# Questions put to a nanobody on a DUF424 domain

Which part of the target does the binder cover? The target is a DUF424 domain-containing protein, and the starting nanobody lies across several of its strands. Greasy target residues (F7, M14, I34, I59, V94) sit there among polar ones (Q9, D12, H90, Q92), with loop residues G30, D31 and F39 at the edges. Every structure and every binding outcome described here is computed by a model, not measured in a laboratory.

Target sequence: MFSYNLFEQGSDRMLAVCDDDIIGKSFGTGDIEITVSEFYAGKKTGEKEILDIARRSTIINAVGNRIVNLLIKNGLVESSSVLDIGGVKHAQVVST

Starting nanobody sequence: EVQLVESGGGLVQAGDSLRLSCTASGRIPRNPNMAWFRQAPGKEREFVSVIMTYFRITDYADSVRGRFSISADSAKNTVYLQMNSLKPEDTAVYYCAVEGRENYIPRRSEGAYDHWGQGTQVTVSS

In silico complex, binder last:
Amino acid sequence: MFSYNLFEQGSDRMLAVCDDDIIGKSFGTGDIEITVSEFYAGKKTGEKEILDIARRSTIINAVGNRIVNLLIKNGLVESSSVLDIGGVKHAQVVST
Amino acid sequence: EVQLVESGGGLVQAGDSLRLSCTASGRIPRNPNMAWFRQAPGKEREFVSVIMTYFRITDYADSVRGRFSISADSAKNTVYLQMNSLKPEDTAVYYCAVEGRENYIPRRSEGAYDHWGQGTQVTVSS
């Protein structure tokens, strides 16, 4: 299961998505720290729907090993763009 | 280089409101996090509020949630902190900060912010 929010501004649609089992947790230290806050905590969904949403988004912001690996597997995130922040994968993809 | 100028601080009574402003100049990404932090005498600097300026996504420290409101005027590169129902515990120097790189996550940690203003004093008397 994944948790997500969608944010729209102008022609941009940003998907903020996380693995649902890390909501409320923090990873990393200091200037490289992510809290899986309400920014990610929204609707719950599975793999098929989240991939459809991701394909329609202009910005993908993902935190979690399961979601980031799923996005890599489906060609939506390049593995070279993935950060490891305190044991969790994070990726941000901007499309034009 | 990035410069931040705060204004709007002052001396007020408990229950009053103040509006702080922070204007950014220089090279700023399209969607920066701009934030307010505060430092009371003898205490560590603490997070108050952040806005991701392009998407207008906001976050607040629990101690100010419901009383403070952050907003942005993109045309002026300015963020505002509307502080309502002020308490003596809100007395502090308020600092504006900006994340120097484009990022799509609201950030609460002061280490995420590359540029800081000089601060503006807010004093709330009982």

Residues are numbered sequentially along each chain. The nanobody reaches the target mainly through its second and third binding loops, CDR2 and CDR3. Each mutant is compared with the parent sequence, meaning the best design so far.

## 1. R56->Q, I57->H, P106->V and G111->H

What do four substitutions across CDR2 and CDR3 do together? In the binder, I57 lies against the target's F7 and F39, P106 against F39, and G111 grazes D31. R56 has no steady contact.

The mutant ranks about the same, so the starting design remains the parent sequence. H57 keeps F39 but loses F7, V106 touches nothing steadily, H111 still grazes D31, and Q56 stays free. Binder F55 also loses E8. With four changes at once, opposing effects could cancel, and the contacts do not settle it.

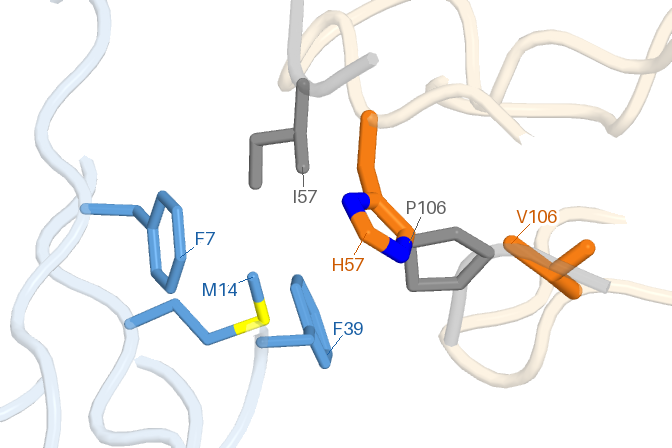
Binder substitutions I57->H and P106->V near target residues F7, M14 and F39, with old side chains gray, new ones orange and the target's residues blue. These views use one predicted model apiece and draw its polar contacts as dashes; a bond that most other predictions lack is treated as absent in the text.

## 2. I57->L, Y104->T, S109->R and G111->L

Can the binder's Y104 give way to a small threonine while three neighbors change? Y104 covers the target's M14, I59 and V94, and its backbone hydrogen-bonds to N61 and Q92. I57 meets F7 and F39, the S109 side chain hydrogen-bonds to the backbone of G30, and G111 grazes D31.

This mutant ranks far worse, and the parent sequence is unchanged. The model finds no reliable placement, so there are no new contacts to read. Threonine lacks the aromatic surface that covered the greasy patch, which may contribute, but no single substitution can be blamed.

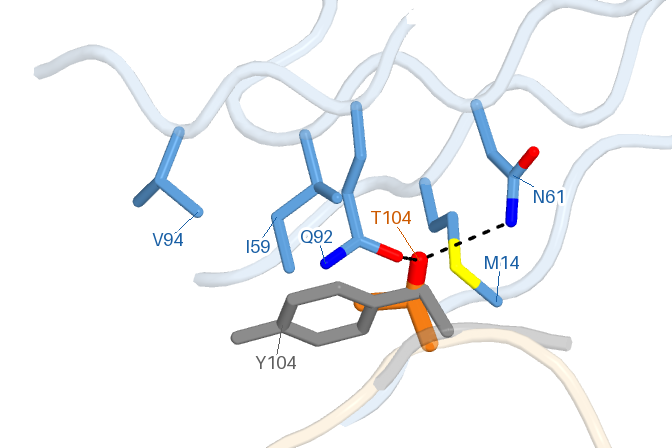
Binder substitution Y104->T near target residues M14, I59, N61, Q92 and V94.

## 3. M52->Q

Does the binder need a greasy side chain at position 52? M52, in CDR2, rests against the target's F39.

With glutamine the design ranks better and becomes the new parent sequence. Yet Q52 makes no steady contact, and other links disappear: binder R30's salt bridge with D12, N103's hydrogen bond to Q92 and Y104's backbone bond to N61. The contacts do not explain the gain.

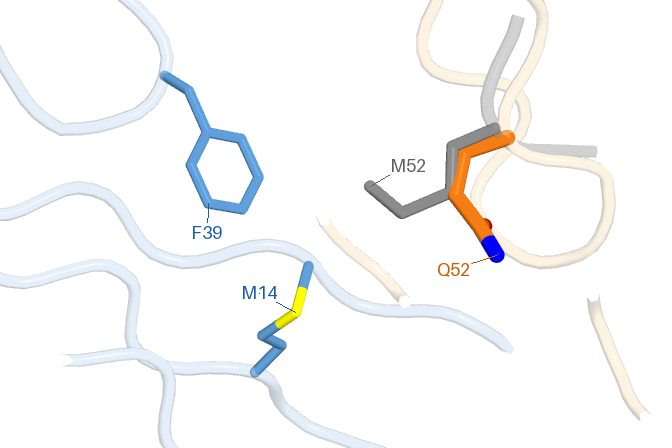
Binder substitution M52->Q near target residues M14 and F39.

## 4. Y54->M, Y104->W, S109->L and G111->A

What if two binder tyrosines change along with two smaller residues? The Y54 side chain hydrogen-bonds to D12 and to the backbone of Q9 on the target, and lies against both. Y104 covers M14, I59 and V94, with a backbone bond to Q92. S109 grazes G30 and E33, and G111 grazes D31.

The result ranks far worse, leaving the parent sequence in place. Again no dependable pose emerges. Methionine cannot replace tyrosine's hydrogen bonds, a plausible part of the loss, though the four effects cannot be separated.

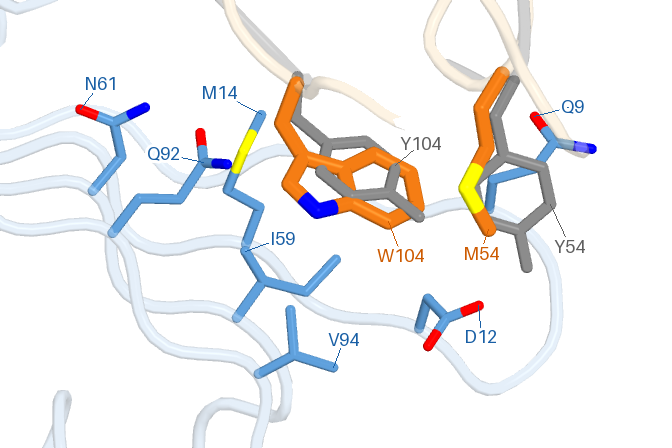
Binder substitutions Y54->M and Y104->W near target residues Q9, D12, M14, I59, N61, Q92 and V94.

## 5. Y104->F

Does the hydroxyl on the binder's Y104 matter? The ring sits over the target's M14, I59 and V94, while the residue's backbone, not its side chain, hydrogen-bonds to Q92.

Removing the hydroxyl ranks better, and this mutant becomes the parent sequence. F104 still covers M14 and I59, though V94 and the backbone bond drop out. A likely reason is that a fully nonpolar ring suits this greasy patch.

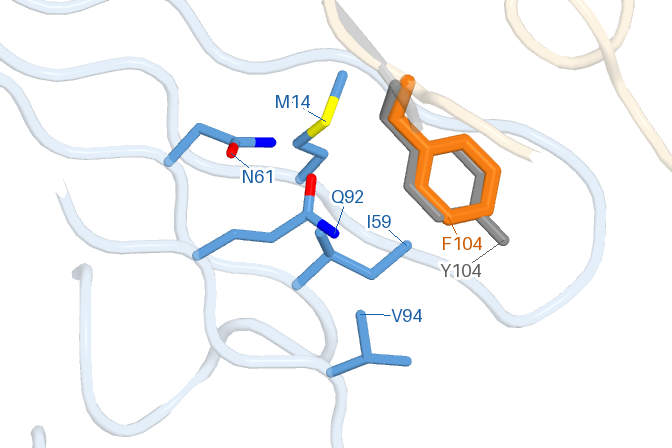
Binder substitution Y104->F near target residues M14, I59, N61, Q92 and V94.

## 6. Y54->H

Can histidine, also aromatic and able to hydrogen-bond, stand in for the binder's Y54? The tyrosine bonds to D12 and to the backbone of Q9 on the target, and lies against both residues.

The mutant ranks worse, so the parent sequence keeps its tyrosine. H54 retains the bond to D12 and its contact with Q9, but loses the bond to Q9's backbone and its packing against D12. The smaller side chain probably covers less.

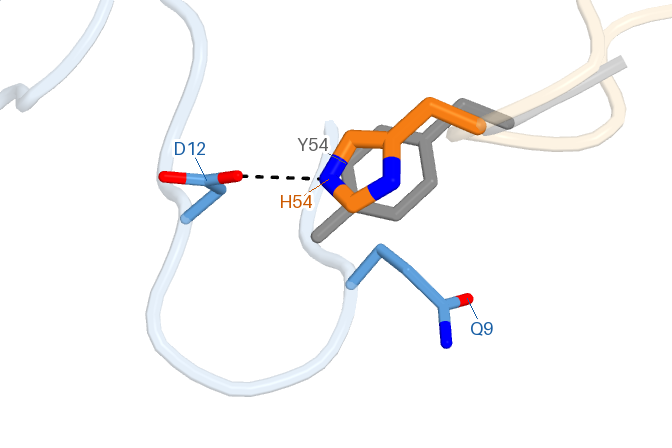
Binder substitution Y54->H near target residues Q9 and D12.

## 7. P106->Q

How does a longer, polar side chain fare at binder position 106? P106, in CDR3, leans on the target's F39.

It ranks far worse and is not carried forward. Q106 only brushes F39, although binder I105 gains contact with H90. Glutamine's polarity may suit the aromatic F39 poorly, but one weakened contact seems a thin explanation for so large a drop.

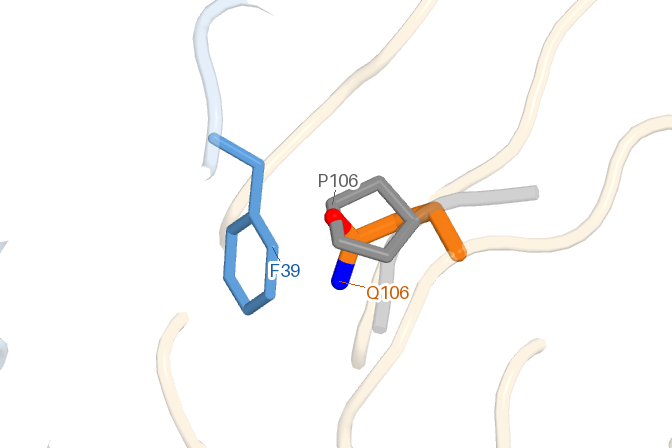
Binder substitution P106->Q near target residue F39.

## 8. E110->R

What does reversing the charge at binder position 110 achieve? E110, in CDR3, has no steady contact with the target.

The two designs rank about the same, and the parent sequence keeps E110. R110 finds no steady partner either, which probably explains why the charge makes so little difference.

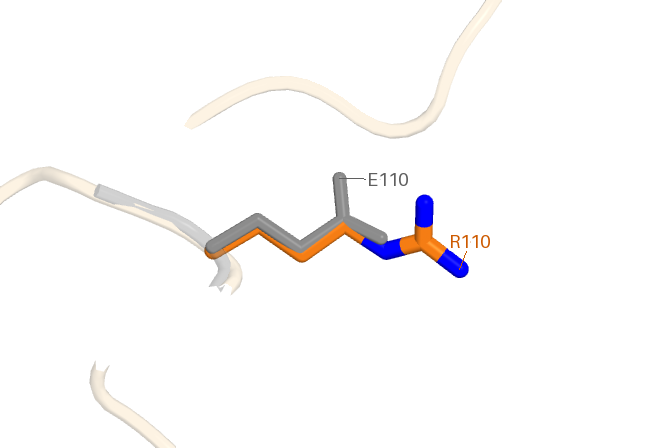
Binder substitution E110->R, with no target residue close enough to be drawn.

## 9. R30->S, P32->A, G100->R and I105->P

Do three residues away from the contacts matter when I105 changes too? R30, P32 and G100 make no steady contact, while I105 lies against the target's F39 and N61.

This mutant ranks far worse, and the parent sequence holds. P105 now meets I34, F39 and Y40. Binder F104 gains F39 and a backbone bond to N61 but loses I59, and P106 loses F39. The first three positions remain free of contact. This mixed exchange does not explain the large fall.

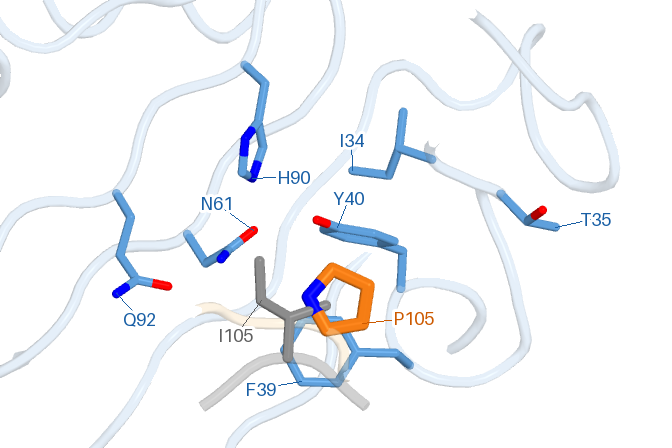
Binder substitution I105->P near target residues I34, T35, F39, Y40, N61, H90 and Q92.

## 10. N31->D, R107->L, E110->R and G111->K

What happens when arginine at 110 comes with three other substitutions? The binder's R107 side chain hydrogen-bonds to the backbone of the target's E33, and G111 grazes D31. N31 and E110 touch nothing steadily.

The combination ranks far better and becomes the parent sequence. The pose shifts. R110 lies against the target's G30 and D31, pairs with both through backbone hydrogen bonds, and forms a salt bridge with D31. K111 pairs with D31 through the backbone and rests on D31 and I32. The binder's own D31 and L107 make no steady contact. F104 trades M14 and I59 for Q92 and V94, P106 gains I34, and I105 loses F39. Positive charge beside the acidic D31 probably helps, but R110 alone changed little in the earlier pose, so the credit stays shared.

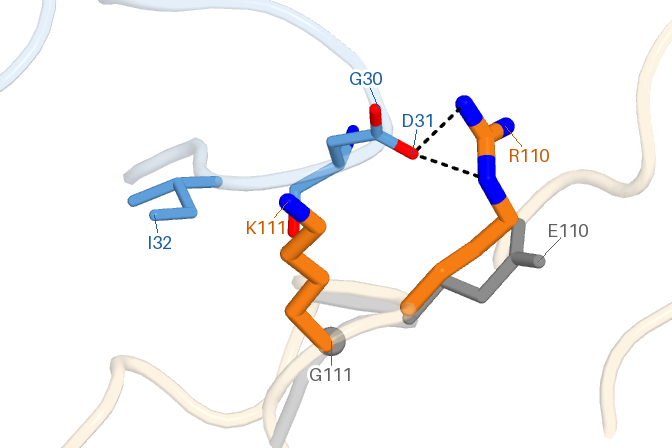
Binder substitutions E110->R and G111->K near target residues G30, D31 and I32, with the old binder laid onto the new pose.

## 11. R108->Y

Can tyrosine replace the binder's R108? The arginine lies along the target's E33 and T35 and hydrogen-bonds to T35.

The mutant ranks far worse, so R108 remains in the parent sequence. Y108 contacts and hydrogen-bonds to S37 instead, and the pose shifts. F104 returns to M14 and I59, I105 to F39, while P106 leaves I34, I85 and H90. Losing a positive charge beside acidic E33 is a likely factor.

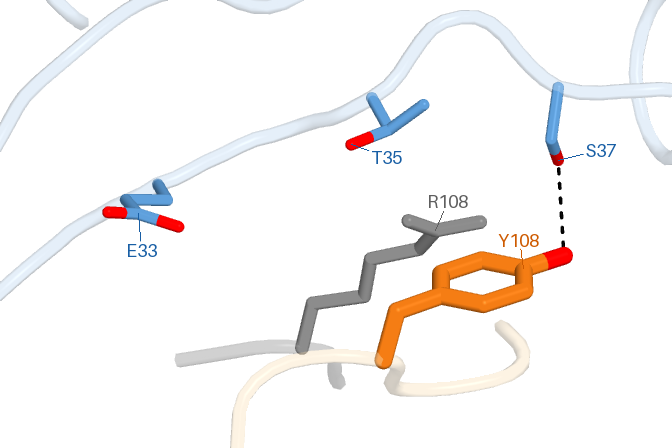
Binder substitution R108->Y near target residues E33, T35 and S37.

## 12. Y54->F, F55->Q, R56->G and S109->D

How much change can CDR2 take alongside one substitution in CDR3? Binder Y54 bonds to D12 and Q9's backbone and lies against both. F55 spans the target's F7, E8, Q9, D12, M14 and I59. S109 touches I32 and bonds to E33's backbone; R56 is free.

The answer ranks far worse, and nothing is carried forward. The model gives no trustworthy placement. Polar glutamine is a poor match for the greasy surface under F55, which may contribute, but the four substitutions are not isolated.

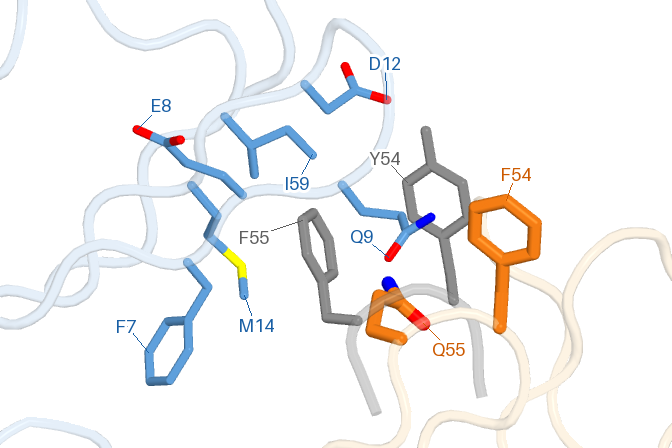
Binder substitutions Y54->F and F55->Q near target residues F7, E8, Q9, D12, M14 and I59, with the variant laid onto the earlier design's pose.

## 13. P106->S

Would a small polar residue serve at binder position 106 in the current pose? P106 now sits against the target's I34, I85 and H90.

Serine ranks far worse, and proline stays in the parent sequence. S106 merely skims E33 and I34, and the pose shifts. R108 loses E33, and R110 loses its pairing and packing with G30. Serine probably offers too little nonpolar surface here.

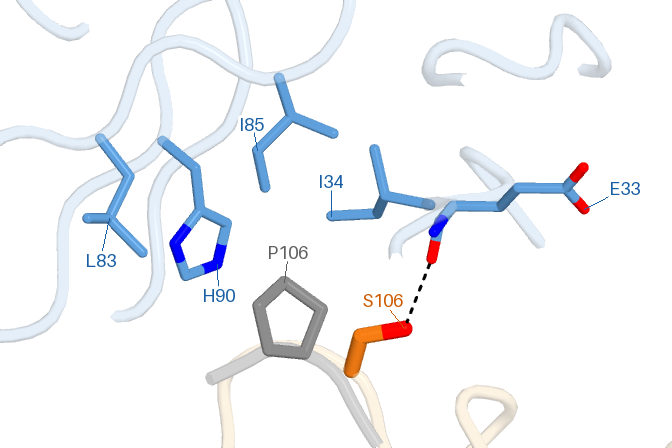
Binder substitution P106->S near target residues E33, I34, L83, I85 and H90.

## 14. R56->G, F104->Y, R110->E and K111->G

What if the hydroxyl returns at 104 and both positive charges at 110 and 111 go? Binder F104 meets the target's Q92 and V94. R110 pairs with, and lies against, G30 and D31, with a salt bridge to D31; K111 pairs with D31 and rests on D31 and I32. R56 is free.

This mutant ranks far worse, leaving the parent sequence as it was. Y104 just grazes N61, H90 and Q92, and E110 only skims G30 and D31. G111 keeps its backbone bonding to D31, G56 stays free, Y54 gains a backbone bond to Q9, and R108 loses E33. A negative E110 facing acidic D31 is a plausible problem, though not an isolated one.

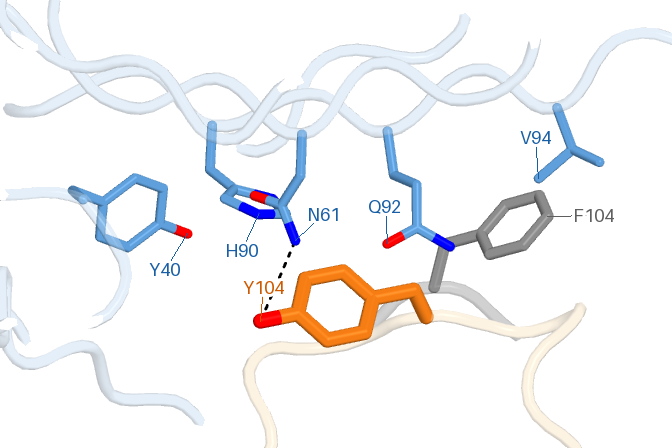
Binder substitution F104->Y near target residues Y40, N61, H90, Q92 and V94.

## 15. Y54->W, F104->S, R110->E and K111->D

And if both positive positions turn negative while two aromatic positions change? Binder Y54 holds Q9 and D12 through packing and hydrogen bonds, and F104 covers Q92 and V94. R110 and K111 grip the target's G30–I32 stretch, with R110's salt bridge at D31.

The design ranks far worse, and the parent sequence continues. No pose can be relied on. Two acidic side chains near the target's D31 would be expected to repel it, but the other substitutions may share the blame.

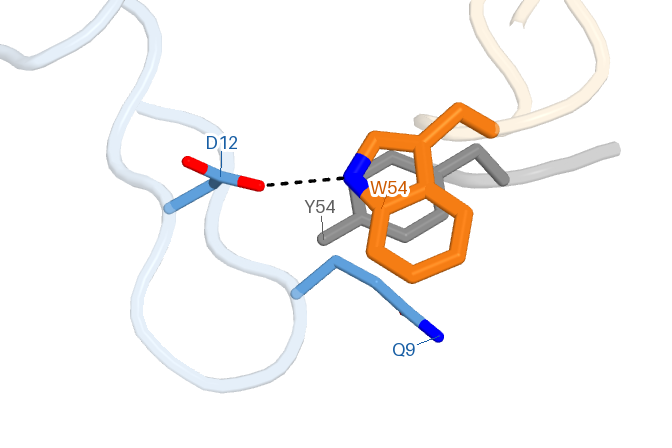
Binder substitution Y54->W near target residues Q9 and D12.

## 16. S109->F

Is there room for a large ring at binder position 109? S109 touches the target's I32, and its side chain hydrogen-bonds to the backbone of E33.

Phenylalanine ranks far worse, so serine is retained. F109 lies against E33, and the pose shifts: F104 gains M14 and I59 but loses Q92, I105 gains F39, and P106 loses I34 and I85. The ring's bulk, without serine's hydrogen bond, probably disfavors the earlier arrangement.

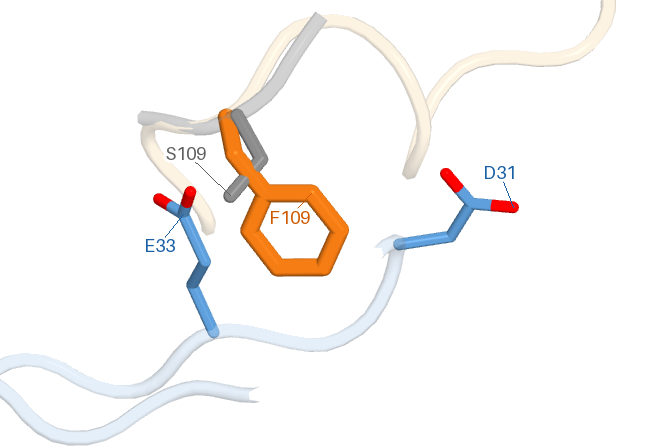
Binder substitution S109->F near target residues D31 and E33, with the old binder laid onto the new pose.

## 17. P106->G

What remains if binder position 106 has no side chain beyond hydrogen? P106 covers the target's I34, I85 and H90.

Glycine ranks far worse, and the parent sequence keeps its proline. G106 just brushes E33. F104 gains M14 but loses V94, R108 loses E33, and S109 loses I32. The missing nonpolar surface is the likeliest reason.

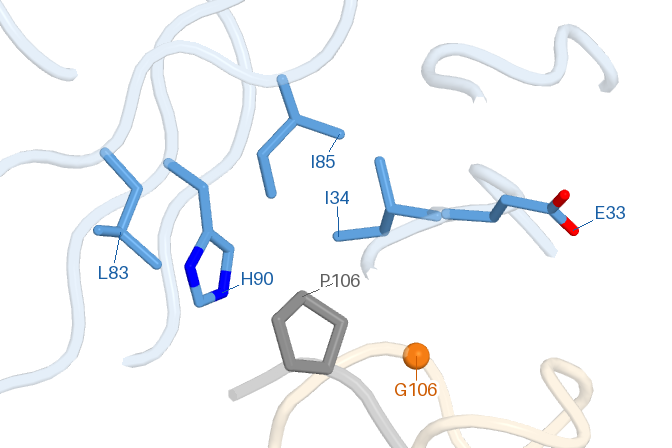
Binder substitution P106->G near target residues E33, I34, L83, I85 and H90.

## 18. F55->L, I57->L, F104->R and R108->Y

Can leucines hold CDR2 while two CDR3 residues change character? Binder F55 spans the target's F7, E8, Q9, D12, M14 and I59, I57 meets F7 and F39, and F104 meets Q92 and V94. R108 lies along E33 and T35, bonding to T35.

The mutant ranks far worse, and the parent sequence stands. No believable placement results. R108->Y alone already ranks far worse in this same parent sequence, perhaps through its lost charge, so the other three effects remain unknown.

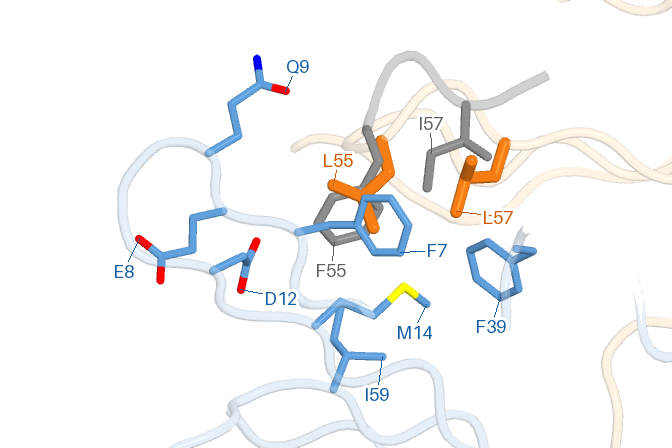
Binder substitutions F55->L and I57->L near target residues F7, E8, Q9, D12, M14, F39 and I59.

## Which design ranks best overall?

It is the mutant from question 10, which also carries M52->Q and Y104->F. It is predicted to rank far better than the starting design.

Final nanobody sequence: EVQLVESGGGLVQAGDSLRLSCTASGRIPRDPNMAWFRQAPGKEREFVSVIQTYFRITDYADSVRGRFSISADSAKNTVYLQMNSLKPEDTAVYYCAVEGRENFIPLRSRKAYDHWGQGTQVTVSS

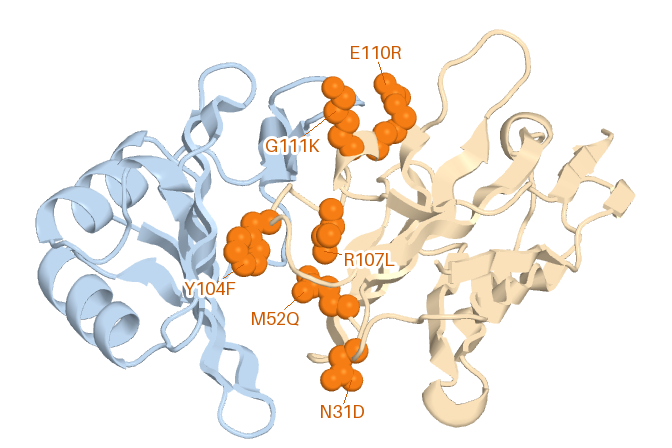
The whole final complex, with the target pale blue, the binder pale orange and the side chains that differ from the start as orange spheres.

## What does this target want from a binder?

The predictions favor a nonpolar proline at binder position 106, against the target's I34, I85 and H90: glutamine, serine and glycine each rank far worse alone. Valine was tried only in a group, in the starting pose, without a clear change. At 104 they favor phenylalanine over tyrosine, as a direct swap shows; other replacements came only in groups.

Near the target's acidic D31 and E33, positive side chains look suitable. R108 has direct support over tyrosine. R110 and K111 belong to the most successful combination, but R110 did little alone, so the whole arrangement seems to matter. Acidic residues at 110 and 111 are best avoided beside D31, though only grouped mutants tested them in the final pose. At 109, a small serine is favored over bulky phenylalanine.

In CDR2, Y54 is favored over histidine, probably for its hydrogen bonds and reach across Q9 and D12. Keeping F55 over the greasy strands and I57 near F7 and F39 is sensible but less certain, since neither was changed alone. Glutamine at 52 is favored for reasons the contacts do not reveal.